The starting design is an antibody Fv, with a heavy chain (HC) and a light chain (LC), set against a DUF1905 domain-containing protein from unclassified Armatimonadota.

Target sequence: MEIPFEAVAFEWRGPAPFLFARLPEEAAAQVRAVARELSYGWGCITCTVTVGDTTVKTSLMPKDGGYLVPLKVDLQRAENLTVDSVVVGTVRLGSG

Starting design: VH: EVQLQESGPSLVKPSQTLSLTCSVTGDSVTSGFRNWIRKFPGNKLEYMGYINEFGFTYYNPSLKSRISITRDTSKNQYYLQLNSVTTEDTATYYCARGEGHGALTYWGQGTTLTVSS VL: DVLMTQTPLSLPVSLGDQASISCRSSQSLLSKNVPSSLEWYLQKPGQSPKLLIYKVSNRFSGVPDRFSGSGSGTDFTLKISRVEAEDLGVYYCFQVNIYSATFGAGTKLELK

Structure prediction before any mutation:
Amino acid sequence: MEIPFEAVAFEWRGPAPFLFARLPEEAAAQVRAVARELSYGWGCITCTVTVGDTTVKTSLMPKDGGYLVPLKVDLQRAENLTVDSVVVGTVRLGSG
Amino acid sequence: EVQLQESGPSLVKPSQTLSLTCSVTGDSVTSGFRNWIRKFPGNKLEYMGYINEFGFTYYNPSLKSRISITRDTSKNQYYLQLNSVTTEDTATYYCARGEGHGALTYWGQGTTLTVSS
Amino acid sequence: DVLMTQTPLSLPVSLGDQASISCRSSQSLLSKNVPSSLEWYLQKPGQSPKLLIYKVSNRFSGVPDRFSGSGSGTDFTLKISRVEAEDLGVYYCFQVNIYSATFGAGTKLELK
Repeated sequence: MEIPFEAVAFEWRGPAPFLFARLPEEAAAQVRAVARELSYGWGCITCTVTVGDTTVKTSLMPKDGGYLVPLKVDLQRAENLTVDSVVVGTVRLGSG
Repeated sequence: EVQLQESGPSLVKPSQTLSLTCSVTGDSVTSGFRNWIRKFPGNKLEYMGYINEFGFTYYNPSLKSRISITRDTSKNQYYLQLNSVTTEDTATYYCARGEGHGALTYWGQGTTLTVSS
Repeated sequence: DVLMTQTPLSLPVSLGDQASISCRSSQSLLSKNVPSSLEWYLQKPGQSPKLLIYKVSNRFSGVPDRFSGSGSGTDFTLKISRVEAEDLGVYYCFQVNIYSATFGAGTKLELK
């Protein structure tokens, strides 16, 4: 299942800073529709994320009723993502 | 091959801060969910919290704001800090690796910490 | 908060017996909006806890098929079809969802 999204990258400034994009509500709703079948426990969902020509494996993280896309360093470098970058990508659920 | 080992003091005085280290080998500390669990005298287990691969934390509400979980990627370690301890914090403390769906599959051997004057 | 009530607290058995341990949650674990995992752990004397069962009924790798988990909603059961000496110890149920994680109080499986 592939879900396109567009979101602005932001930095989580917790104990270990990390770059994220929050799925817009339309995309988050599609994830919620299948979340019961693809996740349990803490609610993370294994996926792949494609931005430009770069695909990485990661997990969607539930947060405040929606989902965050972790933007790994490899993806950041390959696609020149920084804080406030507009991220246009696709999430593929259920691909391990 | 994945191994976790708890270390820290065996005795802490009431009102002080408990600080424990989990040393990770055969795996990266930024892989999976890094958990702390404790076992009280009488065999009761309490889930304390995690730090996940992206730096988010969860803390058991019963520990309120006393608990902090952090990590140091360069040392491949993660840490438990518990402030303002009382004798009720006397327990065997375990670090464990799990996944975003739960399933605590790797555990340390445990370290017993006593809170006593 | 989800409370996990485990019964019995002590379960004396003879080797070869069937054993059954109950776990009840204060809330349904099958909620569509908060998917929960129900897990079972064994802690043998002198060892750390080990995962036996995850997601109610799935045996973890290397766990003998004499262990089975079942249940739904608020009521869950771990069964051991023929107790062996290496099965003795304390069994814990554990629930985890996006809001909380809670252990049951434990059931000590011991020889009569």

Numbering runs sequentially along each chain, and residues without an HC or LC label belong to the target. Nothing here has been made or tested; structures and binding outcomes alike are computed.

The Fv sits over the target loop containing Tyr40, Gly41 and Trp42. HC Phe33, Tyr47, Tyr50 and Tyr58 gather around Trp42, joined by LC Val96, Ile98 and Ala101. Nearby, HC Phe54 and Phe56 rest on a hydrophobic patch of target strands around Phe20 and Met61. Each candidate is built on the incumbent, the best design so far, and compared with it.

## HC F33H and Y50S

HC Phe33 touches Trp42 and Cys44, and HC Tyr50 touches Trp42. Are F33H and Y50S together expected to enhance or reduce affinity?

They are expected to reduce it sharply, with no reliable binding arrangement emerging. Both new side chains are smaller and more polar, which probably leaves Trp42 poorly enclosed.

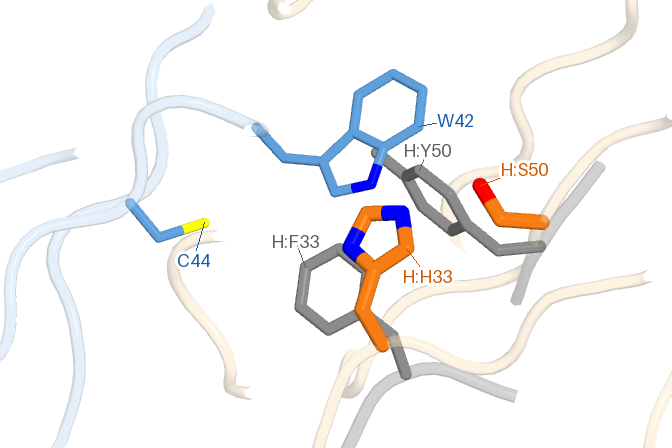
HC F33H and Y50S near Trp42 and Cys44, with old side chains gray, new ones orange and target residues blue. Only one of the repeated predictions is pictured each time, with dashes for its possible hydrogen bonds; the discussion ignores those that don't recur across predictions.

## HC G100I and LC N33D

HC Gly100 makes a backbone hydrogen bond with Trp42, while LC Asn33 has no steady target contact. Which is predicted to bind more tightly, the G100I/N33D candidate or the incumbent?

The candidate is, and it becomes the incumbent. HC Ile100 meets Cys44, HC His101 takes over the backbone bond to Trp42, and LC Asp33 bonds backbone to backbone with Arg36. HC Phe33 loses Cys44 and LC Ile98 loses Trp42. Added hydrophobic contact and an acid near arginine could each help, but their effects are not separated.

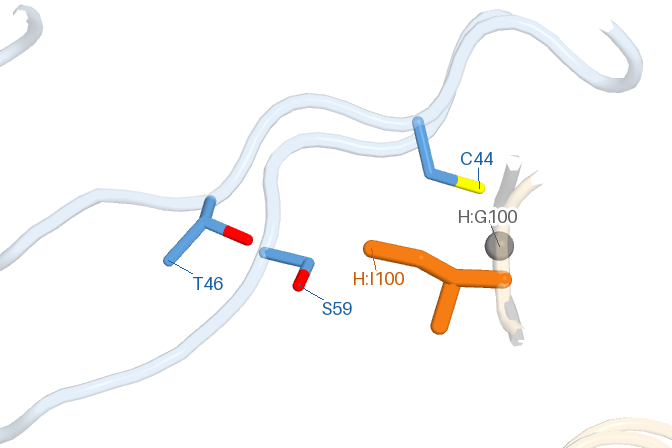
HC G100I near Cys44, Thr46 and Ser59.

## HC Y50R and LC D33Y

HC Tyr50 lies against Trp42, and LC Asp33 has its backbone bond to Arg36. Do Y50R and D33Y improve predicted binding?

No, this is a predicted regression. HC Arg50 still meets Trp42, and LC Tyr33 keeps the backbone bond while reaching Arg32 and Ala35 and hydrogen-bonding to Tyr67. However, HC Tyr58 loses Trp42. Disturbing the aromatic cluster or removing the acid may outweigh the additions.

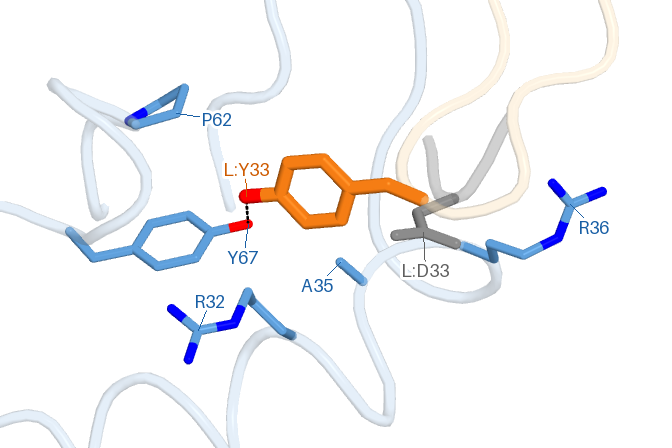
LC D33Y near Arg32, Ala35, Arg36 and Tyr67.

## HC N52E and H101L

HC Asn52 grazes Met61. HC His101 contacts Ser39 and Tyr40 and hydrogen-bonds to the backbones of Tyr40 and Trp42. What are N52E and H101L expected to do to affinity?

A large drop is expected, and the complex becomes uncertain. Leucine cannot make side-chain hydrogen bonds, and glutamate brings charge near a hydrophobic patch; either could be responsible.

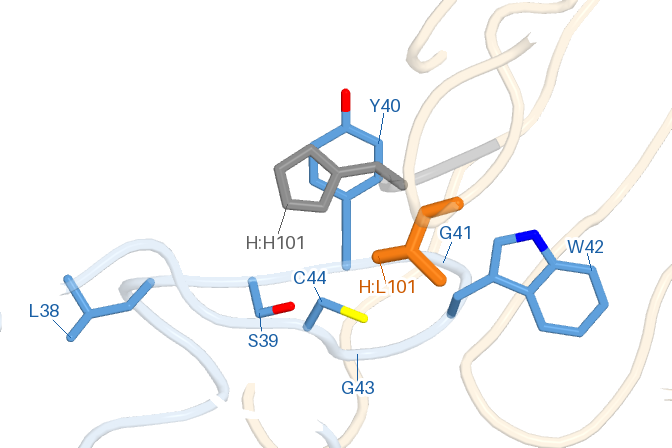
HC H101L, overlaid on the incumbent's pose, near Ser39, Tyr40 and Trp42.

## HC G102Y

HC Gly102 only brushes Trp42. Between G102Y and the incumbent, which has the tighter predicted binding?

The incumbent, by far; the candidate cannot be placed with confidence. There may be no room for a ring here, or the loop may need glycine's flexibility.

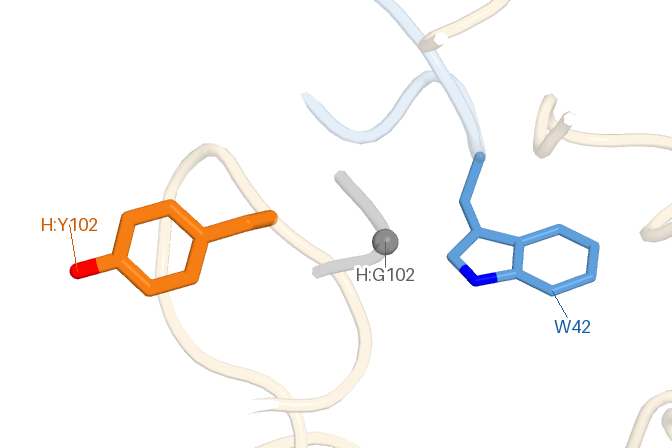
HC G102Y, overlaid on the incumbent's pose, near Trp42.

## HC F33Y and Y58K

HC Phe33 and Tyr58 both flank Trp42. Is the F33Y/Y58K candidate a predicted improvement?

No, it is a large regression, with no dependable binding geometry. One substitution adds a hydroxyl and the other trades a ring for a charge, so either may spoil the hydrophobic surroundings of Trp42.

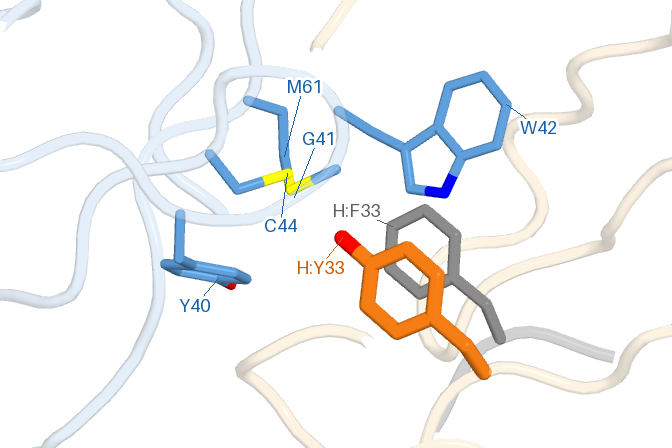
HC F33Y near Trp42, Cys44 and Met61.

## LC L30V and V34L

LC Leu30 grazes Arg36, and LC Val34 contacts Ala35, Ser39 and Tyr40. Should L30V and V34L raise or lower predicted affinity?

Neither, so the incumbent stays. LC Val30 still grazes Arg36, while LC Leu34 has no steady contact and LC Pro35 loses Arg36. LC Ile98 regains Trp42 and HC Ile51 reaches Pro15, which may compensate.

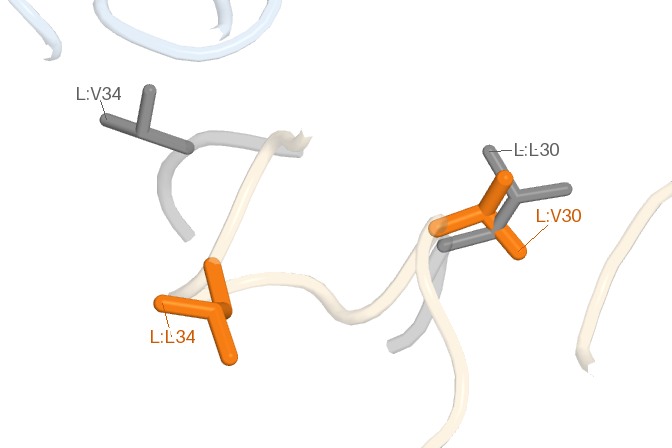
LC V34L and L30V, with the old binder overlaid on the new pose and no target residue close enough to draw.

## HC Y50N and F54Q

HC Tyr50 touches Trp42, and HC Phe54 lies among Phe20, Met61, Pro70 and Lys72. Does the Y50N/F54Q candidate or the incumbent bind more tightly in the prediction?

The incumbent does, by a wide margin. The candidate sits differently: HC Asn50 still meets Trp42, but HC Gln54 merely skims Pro62 and Tyr67. Polar amides seem poor replacements for rings on these hydrophobic surfaces.

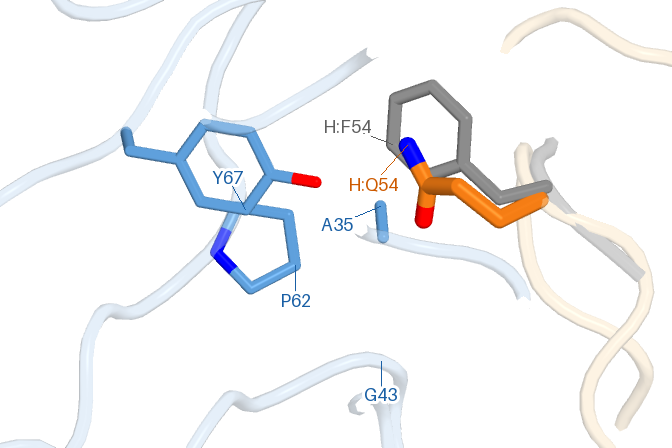
HC F54Q near Pro62 and Tyr67, with the old binder overlaid on the new pose.

## HC I100L

HC Ile100 rests against Cys44. Does I100L improve the computed binding?

No, it is neither better nor worse, and isoleucine stays. HC Leu100 keeps the contact, and HC Phe33 regains Cys44. The site appears to accept either branching of a medium-sized hydrophobic side chain.

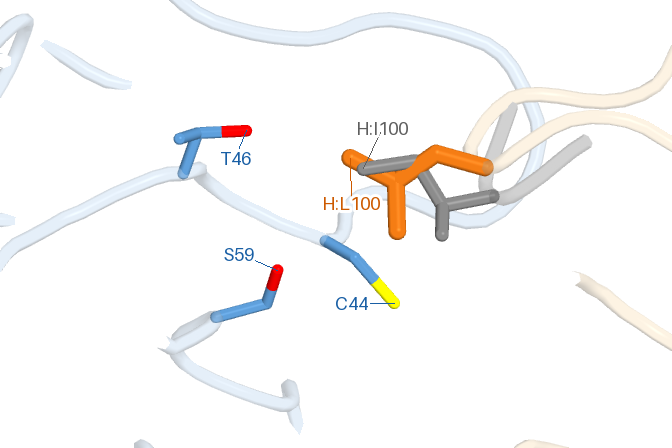
HC I100L near Cys44, Thr46 and Ser59.

## HC Y58V and H101Y

HC Tyr58 borders Trp42, and HC His101 is hydrogen-bonded to the target loop. Are Y58V and H101Y expected to strengthen or weaken binding?

They are expected to weaken it greatly, leaving no credible placement. Valine may be too short to cover Trp42, and tyrosine too long to reproduce histidine's bonding geometry.

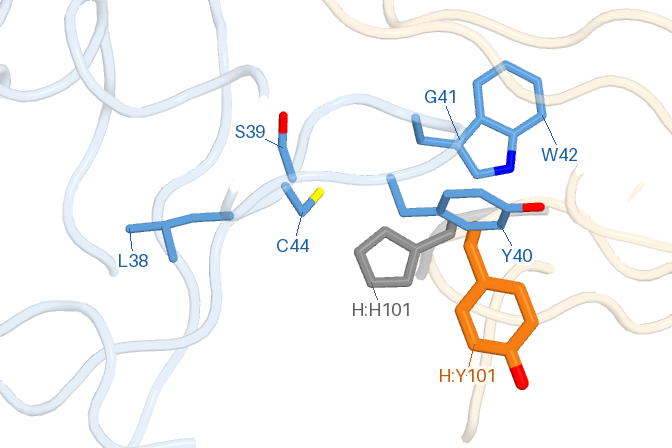
HC H101Y near Ser39, Tyr40 and Trp42.

## HC G55H

HC Gly55 has no steady contact with the target. Which is the tighter predicted binder, G55H or the incumbent?

They look equivalent, so glycine stays. HC His55 reaches Phe18, and HC Phe33 touches Cys44 again. The position evidently has room for a ring, but the added contacts bring no clear benefit.

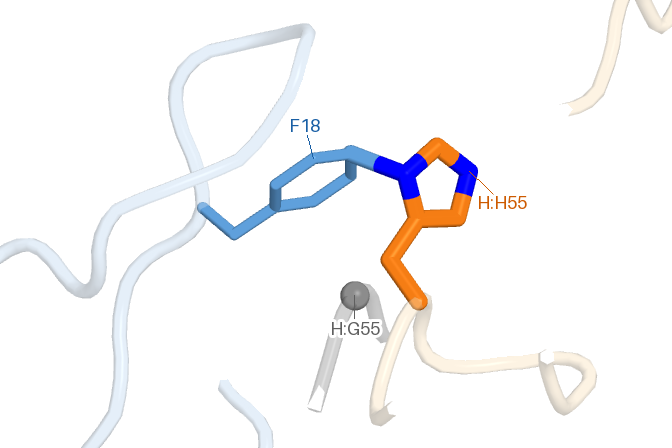
HC G55H beside Phe18.

## HC F56M

HC Phe56 sits against Trp12, Phe20, Met61 and Leu68. Does F56M represent a gain in predicted binding?

Yes, and it becomes the incumbent. HC Met56 touches the same residues, so the contacts alone do not explain the gain. A flexible hydrophobic chain may fit this patch more comfortably than a rigid ring.

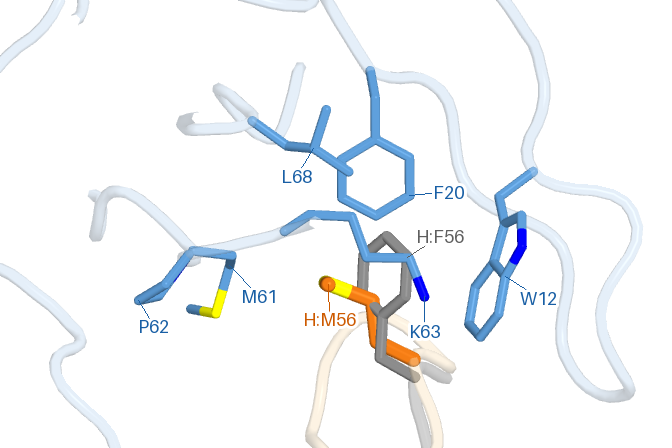
HC F56M among Trp12, Phe20, Met61 and Leu68.

## HC F54L

HC Phe54 now contacts Phe18, Phe20, Met61, Pro70 and Lys72. Is F54L expected to enhance or reduce affinity?

A steep reduction is expected, and no trustworthy complex emerges. Since leucine is also hydrophobic and nothing else changes, this pocket probably needs phenylalanine's size or flat aromatic face.

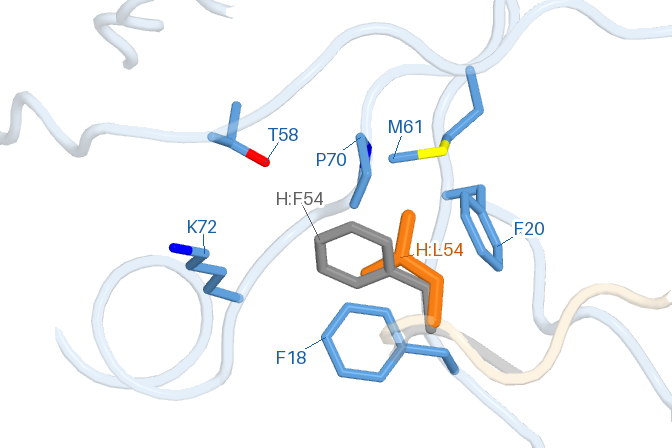
HC F54L, overlaid on the incumbent's pose, among Phe18, Phe20, Met61 and Pro70.

## HC F54S and LC Y54V

HC Phe54 occupies that same pocket, while LC Tyr54 lightly touches Tyr40. Which is predicted to hold the target more tightly, F54S/Y54V or the incumbent?

The incumbent, by a long way; the candidate's position is unresolved. Serine would leave the pocket largely empty, which could suffice, so little can be learned about LC Val54.

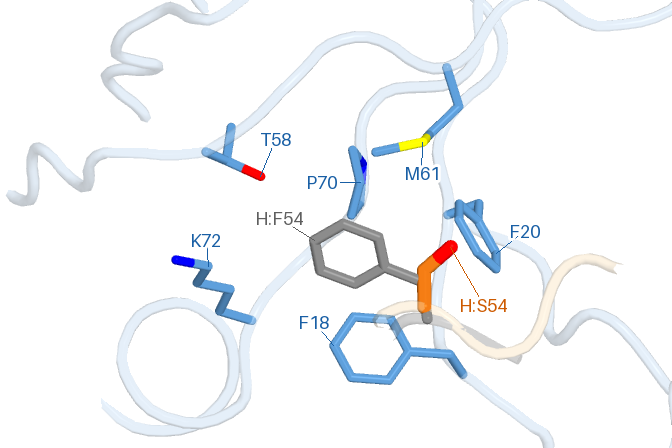
HC F54S, overlaid on the incumbent's pose, among Phe18, Phe20, Met61 and Pro70.

## LC D33W and S37I

LC Asp33 bonds to the Arg36 backbone, and LC Ser37 touches Tyr40. Do D33W and S37I make a better predicted binder?

No, a worse one. LC Trp33 keeps the backbone bond, reaches Arg32 and Gly65, and hydrogen-bonds to Tyr67. LC Ile37 touches Tyr40 and Gly41, while neighboring contacts shift and LC Pro35 loses Tyr40. As with D33Y, losing an acid near target arginines may cost something, though neither substitution is tried alone.

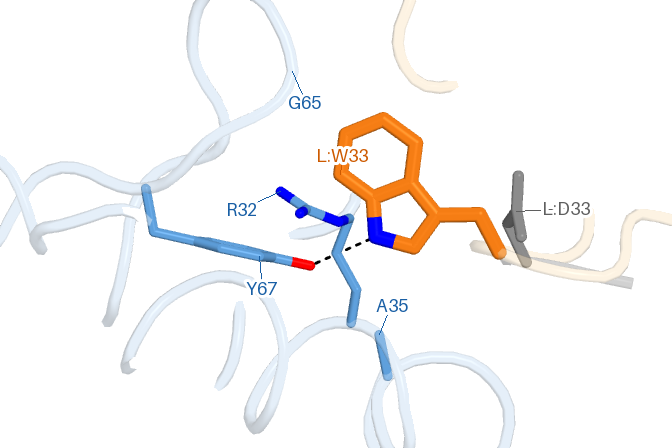
LC D33W near Arg32, Ala35, Gly65 and Tyr67.

## HC F54A and LC I98V

HC Phe54 lies against Phe18, Phe20 and their neighbors, and LC Ile98 makes a backbone hydrogen bond with Gly41. Which way are F54A and I98V expected to move affinity?

Far downward, with no convincing bound arrangement. Valine could in principle keep a backbone bond, so given the F54L result, the missing ring is the likelier cause.

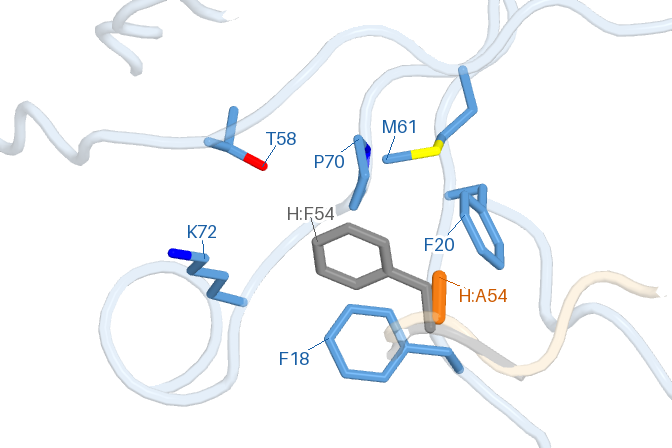
HC F54A, overlaid on the incumbent's pose, among Phe18, Phe20, Met61 and Pro70.

## HC T57L and LC S31E

HC Thr57 touches Pro15, and LC Ser31 has a backbone hydrogen bond to Arg36. Is tighter binding predicted for T57L/S31E or for the incumbent?

For the candidate, which becomes the incumbent. HC Leu57 keeps the Pro15 contact. LC Glu31 only grazes Arg36, but LC Lys32 gains a backbone hydrogen bond to it. Leucine may suit proline's nonpolar ring, and glutamate may complement nearby positive charge; the credit cannot be divided.

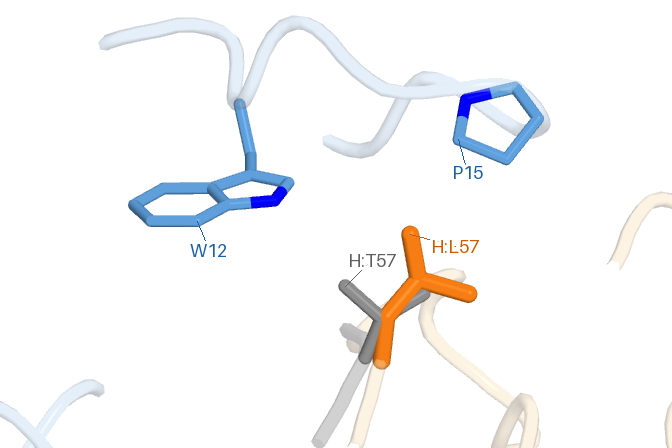
HC T57L near Trp12 and Pro15.

## LC N97S

LC Asn97 makes only glancing contact with Gly41 and Trp42. Does N97S improve predicted binding?

No, binding looks unchanged, and asparagine stays. LC Ser97 touches the same residues just as lightly, suggesting that this side chain contributes little.

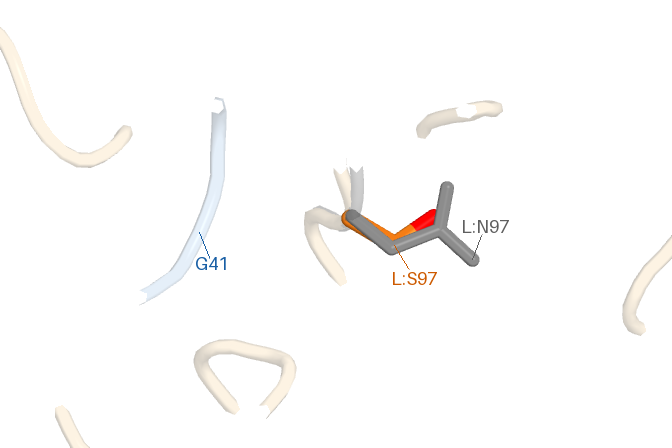
LC N97S near Gly41.

## What the target wants

The best design carries HC F56M, T57L and G100I with LC S31E and N33D. It is predicted to bind far better than the start, through a confidently modelled interface.

Final design: VH: EVQLQESGPSLVKPSQTLSLTCSVTGDSVTSGFRNWIRKFPGNKLEYMGYINEFGMLYYNPSLKSRISITRDTSKNQYYLQLNSVTTEDTATYYCARGEIHGALTYWGQGTTLTVSS VL: DVLMTQTPLSLPVSLGDQASISCRSSQSLLEKDVPSSLEWYLQKPGQSPKLLIYKVSNRFSGVPDRFSGSGSGTDFTLKISRVEAEDLGVYYCFQVNIYSATFGAGTKLELK

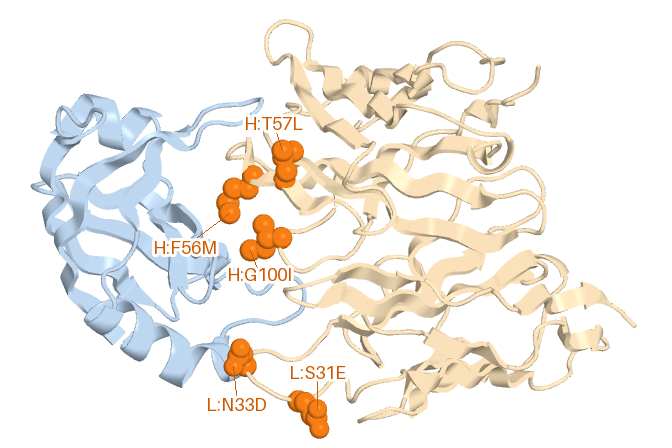
The final complex, with the target pale blue, the binder pale orange and the changed side chains as orange spheres.

On the target's strands, the predictions favor phenylalanine at HC 54, where even leucine falls far short, and methionine over phenylalanine at HC 56.

Around the target loop, they favor keeping HC Phe33, Tyr50 and Tyr58 against Trp42, and HC His101 bonded to the backbone, although these positions were only changed in paired substitutions. HC 102 is better as glycine than tyrosine, and HC 100 takes isoleucine or leucine against Cys44. LC Pro35 and Ile98 supply backbone bonds to Gly41.

At the edges, the favored combinations place leucine at HC 57 beside Pro15 and acids at LC 31 and 33 near Arg36. The predictions argue against shrinking the central aromatic residues or making them polar, and against adding bulk merely for contact: candidates with large rings at LC 33 reach more of the target yet fare worse.